# Mutating a minibinder against a P-II family protein

The target is a nitrogen regulatory protein of the P-II family, from Oscillospiraceae.

Target sequence: MNLNELTVNDSYKLIITIVKKGTASKVVGATKKAGAKGGTILLGRGTAAKNVYLEILGINYDVEKEVILTFVKHEMAEEILQVIVAEAQLNKPGKGISFIVNISKLAGIFHLLKTH

Starting binder sequence: SNEWIIDELRMQLKVLLILIAPVPGLSKKEIKRRRKEIMETDDVKELKAMIARYKQELKNNGQEVTIYSPALQ

The two are predicted to dock like this:
Amino acid sequence: MNLNELTVNDSYKLIITIVKKGTASKVVGATKKAGAKGGTILLGRGTAAKNVYLEILGINYDVEKEVILTFVKHEMAEEILQVIVAEAQLNKPGKGISFIVNISKLAGIFHLLKTH
Amino acid sequence: SNEWIIDELRMQLKVLLILIAPVPGLSKKEIKRRRKEIMETDDVKELKAMIARYKQELKNNGQEVTIYSPALQ
């Protein structure tokens, strides 16, 4: 077993955040201020790419949603999630959702980023 | 009303499907079939059961997902 590969895969998390249009820039700004390396907005910029993952989310036909990918070290993930929750008001119904996932299984998400 | 709950549960399923698709490597046809199933399911109980199955698929492939959502409270 390659311990370095396991350590790299376990060291990072991806936070996927889906919010209403107009919210993502503030959320990205807040996460950067809190120490995240950055977030990527996948919608709201006319990205109508013909990608099956964008079709799953309905992005090609739903201009009222923005998706943020926030890449963070494992130890920062909970703190950054709480920043996102506060800034996007995710404790309120209908404001959006957020997911923390292990980075080792992100090939599909990286395909979304690379097809633009 | 239940519409925002259903919309949120479907969004959770769509995100989980994006995570499943590269592992085990679903075809585009299978991905579209699953998306259609998600969008045609209007029952909260069934949508939650689908979420549990999708999370188990991810776990079987070495990935656990933490979801923060008021629809699951």
């Amino acid at each position: 077993m390659n311990l370095n590969e396991l350590t790299v895969n376990d060291s990072y998390k991806l936070i996927i955040t889906i919010v209403k249009k107009g919210t993502a820039s503030k959320v990205v700004g807040a996460t950067k201020k809190a120490g995240a390396k950055g977030g990527t907005i996948l919608l709201g910029r006319g990205t109508a790419a013909k990608n099956v993952y964008l079709e799953i989310l309905g992005i090609n036909y739903d201009v009222e949603k923005e998706v943020i990918l926030t890449f963070v070290k494992h130890e920062m993930a909970e703190e950054i999630l709480q920043v996102i929750v506060a800034e996007a008001q995710l404790n309120k119904p209908g404001k959006g959702i957020s997911f923390i996932v292990n980075i080792s299984k992100l090939a599909g998400i990286f395909h979304l980023l690379k097809t633009h | 009303s239940n519409e925002w709950i259903i919309d949120e549960l479907r969004m959770q399923l769509k995100v989980l499907l994006i995570l499943i698709a590269p592992v085990p490597g679903l075809s585009k046809k299978e991905i579209k079939r699953r998306r259609k199933e998600i969008m045609e399911t209007d029952d909260v109980k069934e949508l939650k059961a689908m979420i549990a199955r999708y999370k188990q698929e991810l776990k079987n492939n070495g990935q656990e997902v933490t979801i923060y959502s008021p629809a699951l409270q």

All structures and binding effects described here are predicted by computer, not measured in a laboratory.

## Variant 1: P22I

The starting design is the first reference. Its loop residue P22 only grazes target Y53. Does P22I reduce the binder's affinity for the target?

Prediction: No, affinity seems steady.

I22 rests against target Y53, G108 and I109, while binder Q63 loses contact with target K105. The extra hydrophobic contact brings no clear net gain, so P22 stays.

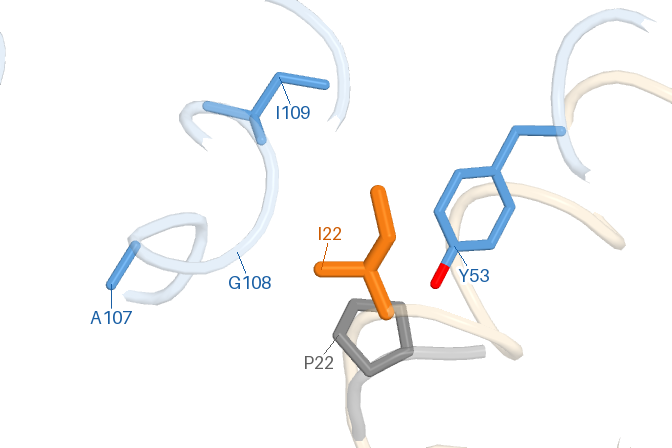
P22I, with the old side chain in gray, the new one in orange and target Y53, A107, G108 and I109 in blue. Only one of the repeated predictions is pictured each time, with dashes for its possible hydrogen bonds; the text counts only contacts that most of the models share.

## Variant 2: Y68H

Y68, on the binder's strand, lies against target V85 and L90 and forms a backbone-to-backbone hydrogen bond with target S98. Were the binder to carry Y68H, how would it fare?

Prediction: Likely on par with the reference.

H68 keeps those contacts and adds a hydrogen bond to target N91. A smaller aromatic ring can apparently do the same job. The reference is unchanged.

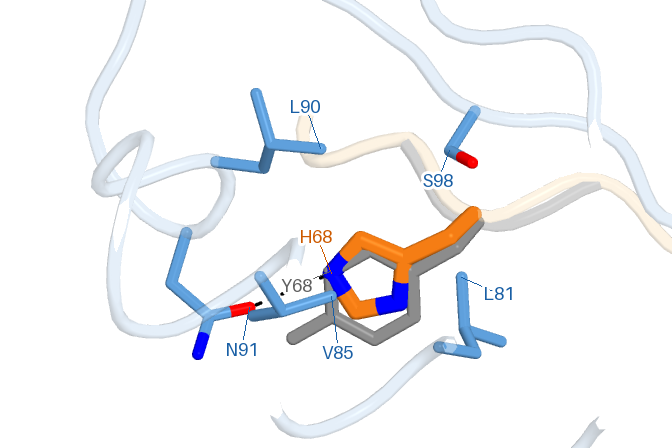
Y68H beside target L81, V85, L90, N91 and S98.

## Variant 3: R35G

R35, in the binder's second helix, hydrogen-bonds to the backbone of target E55 and I56 and leans on I56. Is this binder improved by R35G?

Prediction: It appears not; binding is about the same.

G35 makes no lasting target contact, and binder Y68 loses touch with target L90. The arginine's hydrogen bonds may be worth little because water can replace them. R35 remains.

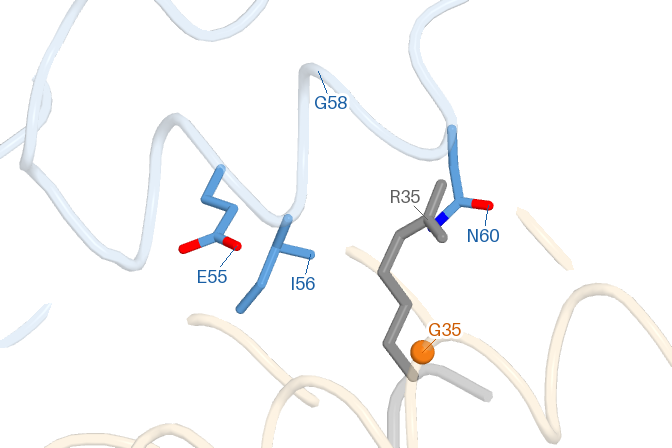
R35G near target E55, I56, G58 and N60.

## Variant 4: L17W

L17, in the binder's first helix, touches target I56. Would L17W help or hurt the interaction?

Prediction: Neither, really.

W17 meets the same residue, so the larger ring seems to find nothing new to cover. Binder I31 gains contact with target E55, while binder A21 and R35 stop packing against target Y53 and I56, respectively. The mutation is not kept.

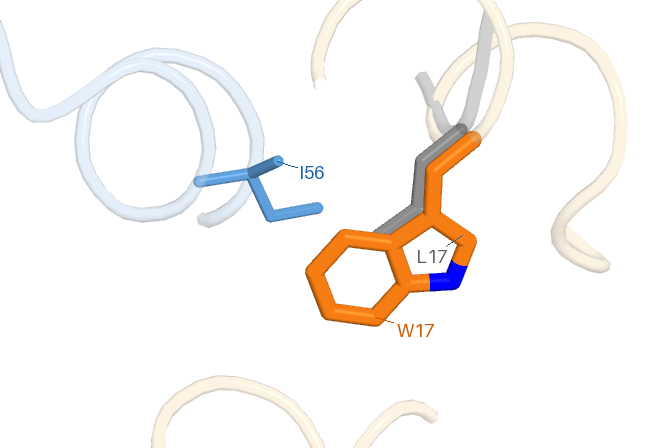
L17W next to target I56.

## Variant 5: M11F

M11, also in the binder's first helix, nestles against target strand residues I18 and I97. Which direction does affinity move with M11F?

Prediction: Downward.

The variant cannot be placed reliably on the target, so its contacts are unknown. Both side chains are hydrophobic, which suggests a problem of shape: flexible methionine may fit where a rigid ring cannot. M11 stays.

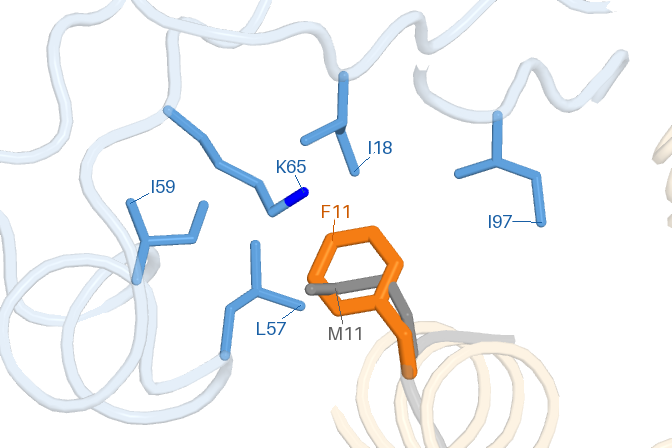
M11F among target I18, L57, I59, K65 and I97.

## Variant 6: P70A

P70, in the loop after the binder's strand, lightly brushes target L90, N91, K92 and G96. In the computational model, does P70A tighten or loosen the complex?

Prediction: It tightens the complex greatly, and this variant becomes the reference.

A70 has only faint contact with target L90, N91, K92 and P93, which hardly explains so large a gain. Elsewhere, binder E8 gains a hydrogen bond to the backbone of target G94. Removing proline's ring may let the binder settle more comfortably beside this target loop.

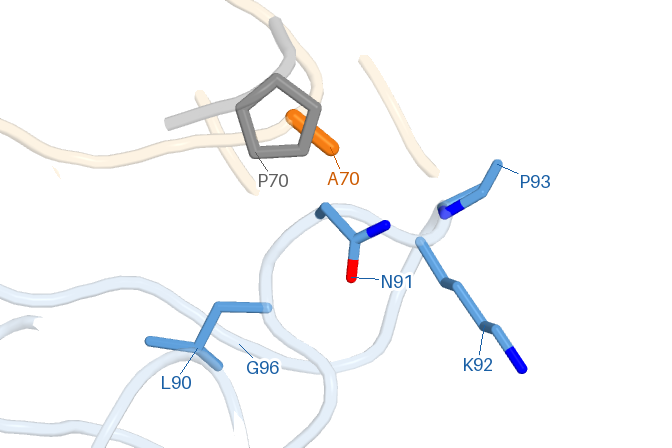
P70A beside target L90, N91, K92, P93 and G96.

## Variant 7: Y68R

In the reference, which now carries P70A, Y68 still covers target V85 and L90 and pairs with the backbone of target S98. Does Y68R reduce affinity?

Prediction: Yes, affinity seems to decrease.

R68 keeps the backbone bond, touches target L81 and V85 and forms a salt bridge with target E78, but leaves L90. Binder Q63 gains a hydrogen bond to the backbone of target N102, and binder M11 loses contact with target K65. Since tyrosine and histidine both serve here, this hydrophobic patch probably values a ring above a salt bridge. Y68 is retained.

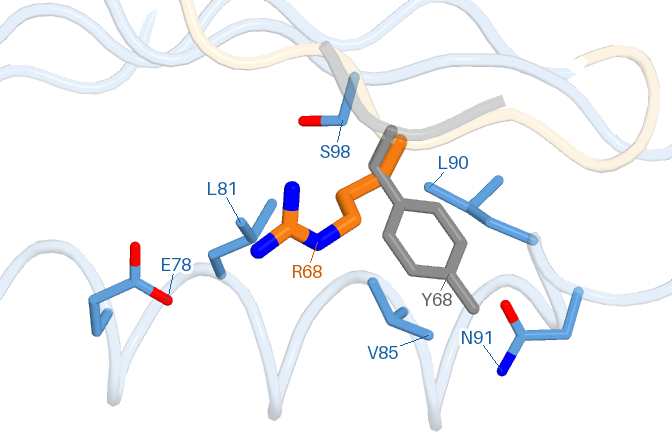
Y68R with target E78, L81, V85, L90, N91 and S98.

## Variant 8: R35K

Binder R35 lies along target I56 and donates hydrogen bonds to the backbone of target E55 and I56. Were the binder to carry R35K, how would it fare?

Prediction: Likely level with the reference.

K35 keeps the bond to target I56 and touches both I56 and L57, while binder M11 loses target K65. With glycine and lysine both tolerated, this side chain seems to contribute little. The reference stands.

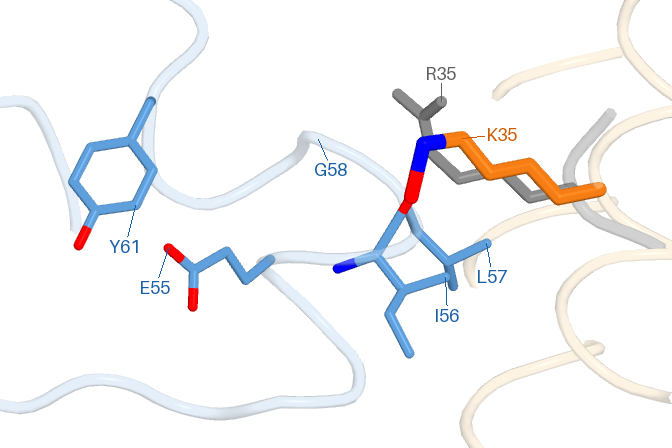
R35K near target E55, I56, L57, G58 and Y61.

## Variant 9: D7E

D7, in the binder's first helix, has no persistent contact with the target. Is this binder improved by D7E?

Prediction: It appears not; binding hardly changes.

E7 does not engage the target either, and binder M11 again loses target K65. Keeping the same charge at an unengaged position would be expected to matter little. D7 stays.

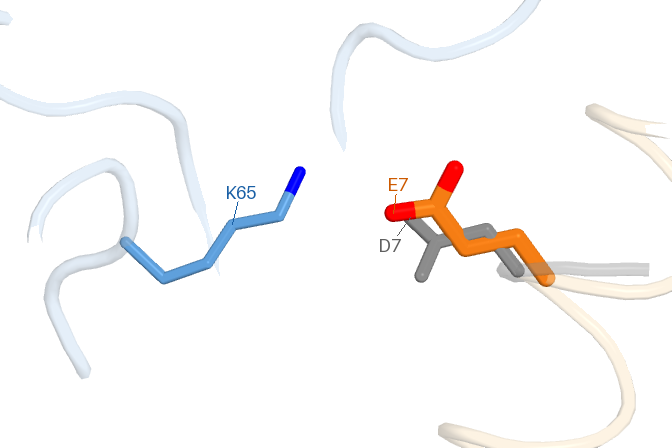
D7E shown with target K65.

## Variant 10: Q12I

Q12, in the binder's first helix, sits against target strand residues I97 and F99. Would Q12I help or hurt the interaction?

Prediction: Help. Q12I joins P70A in the new reference.

I12 touches the same residues, and a compact nonpolar side chain probably suits them better than a polar amide. Binder Q63 gains a hydrogen bond to the backbone of target N102, and binder T66 now packs against target I100. Binder E8 loses its bond to target G94, and binder M11 and S69 lose contact with target K65 and I97, respectively.

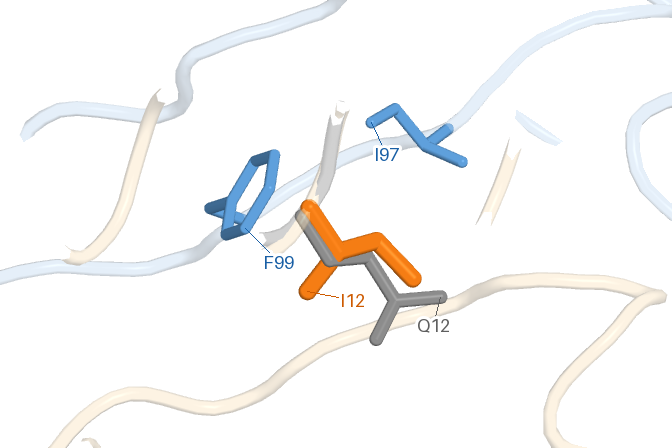
Q12I against target I97 and F99.

## Variant 11: A70R

Binder A70 skims the target loop from L90 to P93. Which direction does affinity move with A70R?

Prediction: Sharply downward.

The binder shifts on the target, and R70 only grazes target N91. Binder L19 and P22 lose target I109 and G108, respectively, and binder Q63 loses its bond to target N102. The long, charged side chain may not fit beside the loop, displacing distant parts of the interface. A70 is kept.

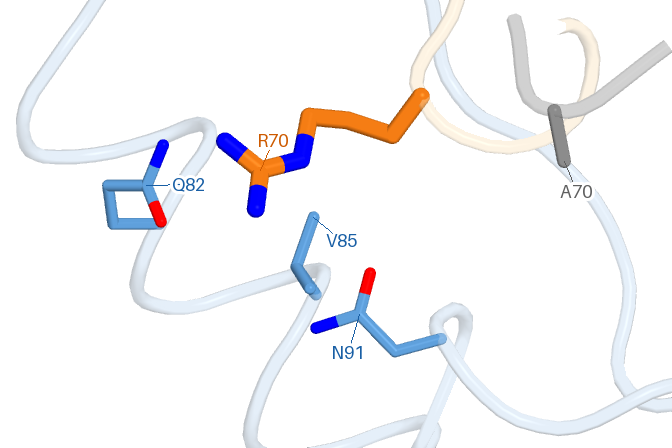
A70R with target Q82, V85 and N91, the old binder laid onto the new pose.

## Variant 12: I12W

Binder I12 covers target I97 and F99. In the computational model, does I12W tighten or loosen the complex?

Prediction: It loosens the complex greatly.

No trustworthy bound arrangement emerges. Hydrophobicity alone seems insufficient here: a space that accepts glutamine and favors isoleucine is probably too small for tryptophan. I12 remains.

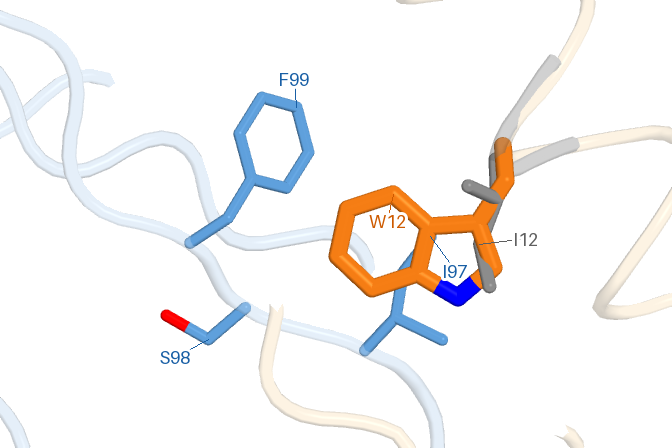
I12W beside target I97, S98 and F99.

## Variant 13: A70S

Binder A70 makes only glancing contact with target L90, N91, K92 and P93. Does A70S reduce affinity?

Prediction: Yes, affinity seems to decrease steeply.

The binder's placement becomes uncertain, so contacts cannot explain the drop. Serine is barely larger than alanine, making bulk an unlikely cause. Its hydroxyl may lack a partner or alter the loop's preferred shape. The reference keeps alanine.

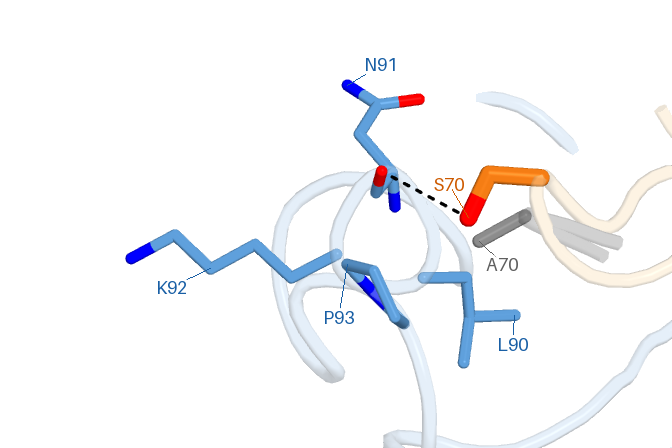
A70S next to target L90, N91, K92 and P93.

## Variant 14: I31W

I31, in the binder's second helix, contacts target helix residues Y53 and I56. Were the binder to carry I31W, how would it fare?

Prediction: Likely on par with the reference.

W31 has no stable hold on the target. Losing those contacts at no evident cost suggests, as at position 35, that this binder helix plays a minor part in the interface. The mutation is not carried forward.

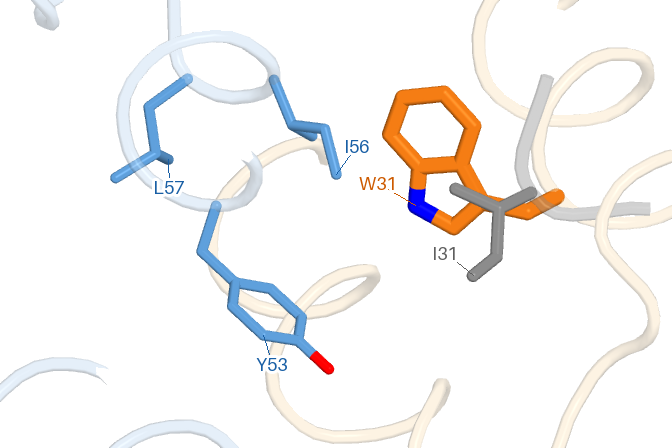
I31W near target Y53, I56 and L57.

## Variant 15: W4F

W4, near the start of the binder's first helix, rests on target P93. Is this binder improved by W4F?

Prediction: It appears not; binding worsens severely.

The model finds no dependable binding position. Aromatic rings often stack well on proline, and tryptophan's broad face may provide coverage that phenylalanine cannot. W4 stays.

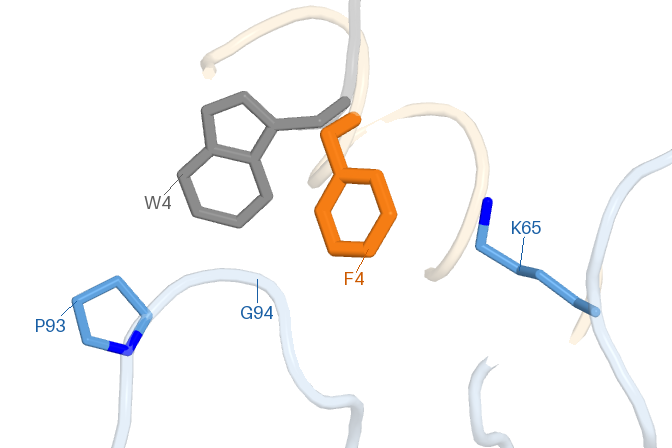
W4F with target K65, P93 and G94.

## Variant 16: I18L

Binder I18, in the first helix, touches target L57. Would I18L help or hurt the interaction?

Prediction: Neither, really.

L18 reaches target Y53 and L112 as well as L57. These similarly sized hydrophobic side chains appear interchangeable here, despite leucine's wider reach. The reference is unchanged.

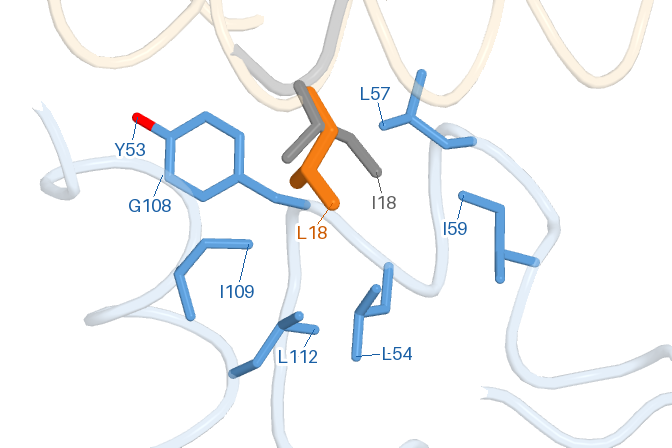
I18L among target Y53, L54, L57, I59, G108, I109 and L112.

## Variant 17: Q63Y

Q63, in the loop before the binder's strand, hydrogen-bonds to the backbone of target N102 and lies against target K105. Which direction does affinity move with Q63Y?

Prediction: Far downward.

The modelled complex is too uncertain to read contacts from. Tyrosine may be too bulky and rigid to replace glutamine's slender amide. Losing the hydrogen bond is unlikely to be the whole story, since earlier references lack it too. Q63 is retained.

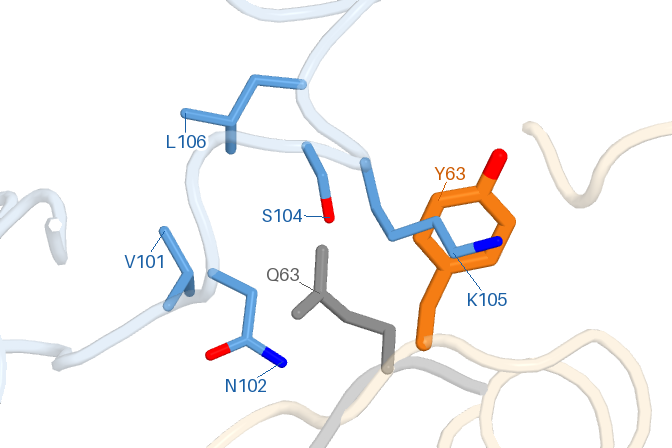
Q63Y with target V101, N102, S104, K105 and L106, the variant laid onto the earlier design's pose.

## The final design: P70A+Q12I

The best design overall carries P70A+Q12I. It is predicted to bind far better than the starting design, and its interface is modelled with confidence.

Final binder sequence: SNEWIIDELRMILKVLLILIAPVPGLSKKEIKRRRKEIMETDDVKELKAMIARYKQELKNNGQEVTIYSAALQ

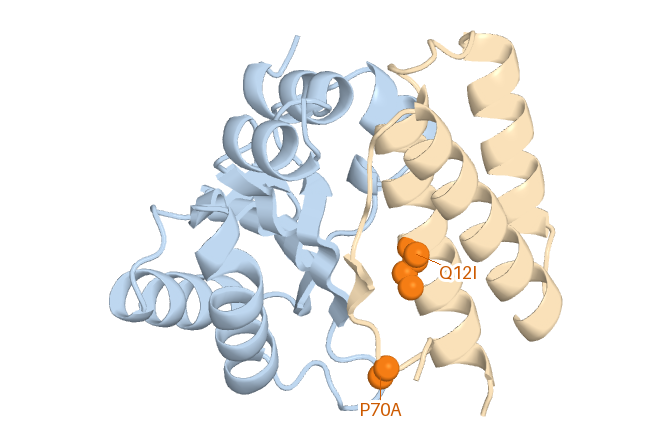
The whole final complex, with the target in pale blue, the binder in pale orange and the side chains of P70A+Q12I as orange spheres.

## What this target wants from a binder

The predictions favor a helix that covers the target's hydrophobic strand surface with well-fitted nonpolar side chains. Binder M11 meets target I18 and I97, binder I12 meets target I97 and F99, and binder V15 and L16, both untested, also meet F99. Position 11 favors flexible methionine over phenylalanine, position 12 favors compact isoleucine, and position 4 favors tryptophan against target P93.

The modelled binder also pairs its strand with the target's backbone, through binder T66 to target I100 and binder Y68 to target S98. Position 68 does best with a ring, tyrosine or histidine, over target V85 and L90. In the flanking loops, the predictions favor glutamine at 63 and small, nonpolar alanine at 70.

Binder positions 7, 17, 18, 22, 31 and 35 tolerate the mutations tried without a predicted gain, even when contacts are added. The predictions argue against large rings at 11, 12 and 63, a smaller ring at 4, arginine at 68, and proline, serine or arginine at 70.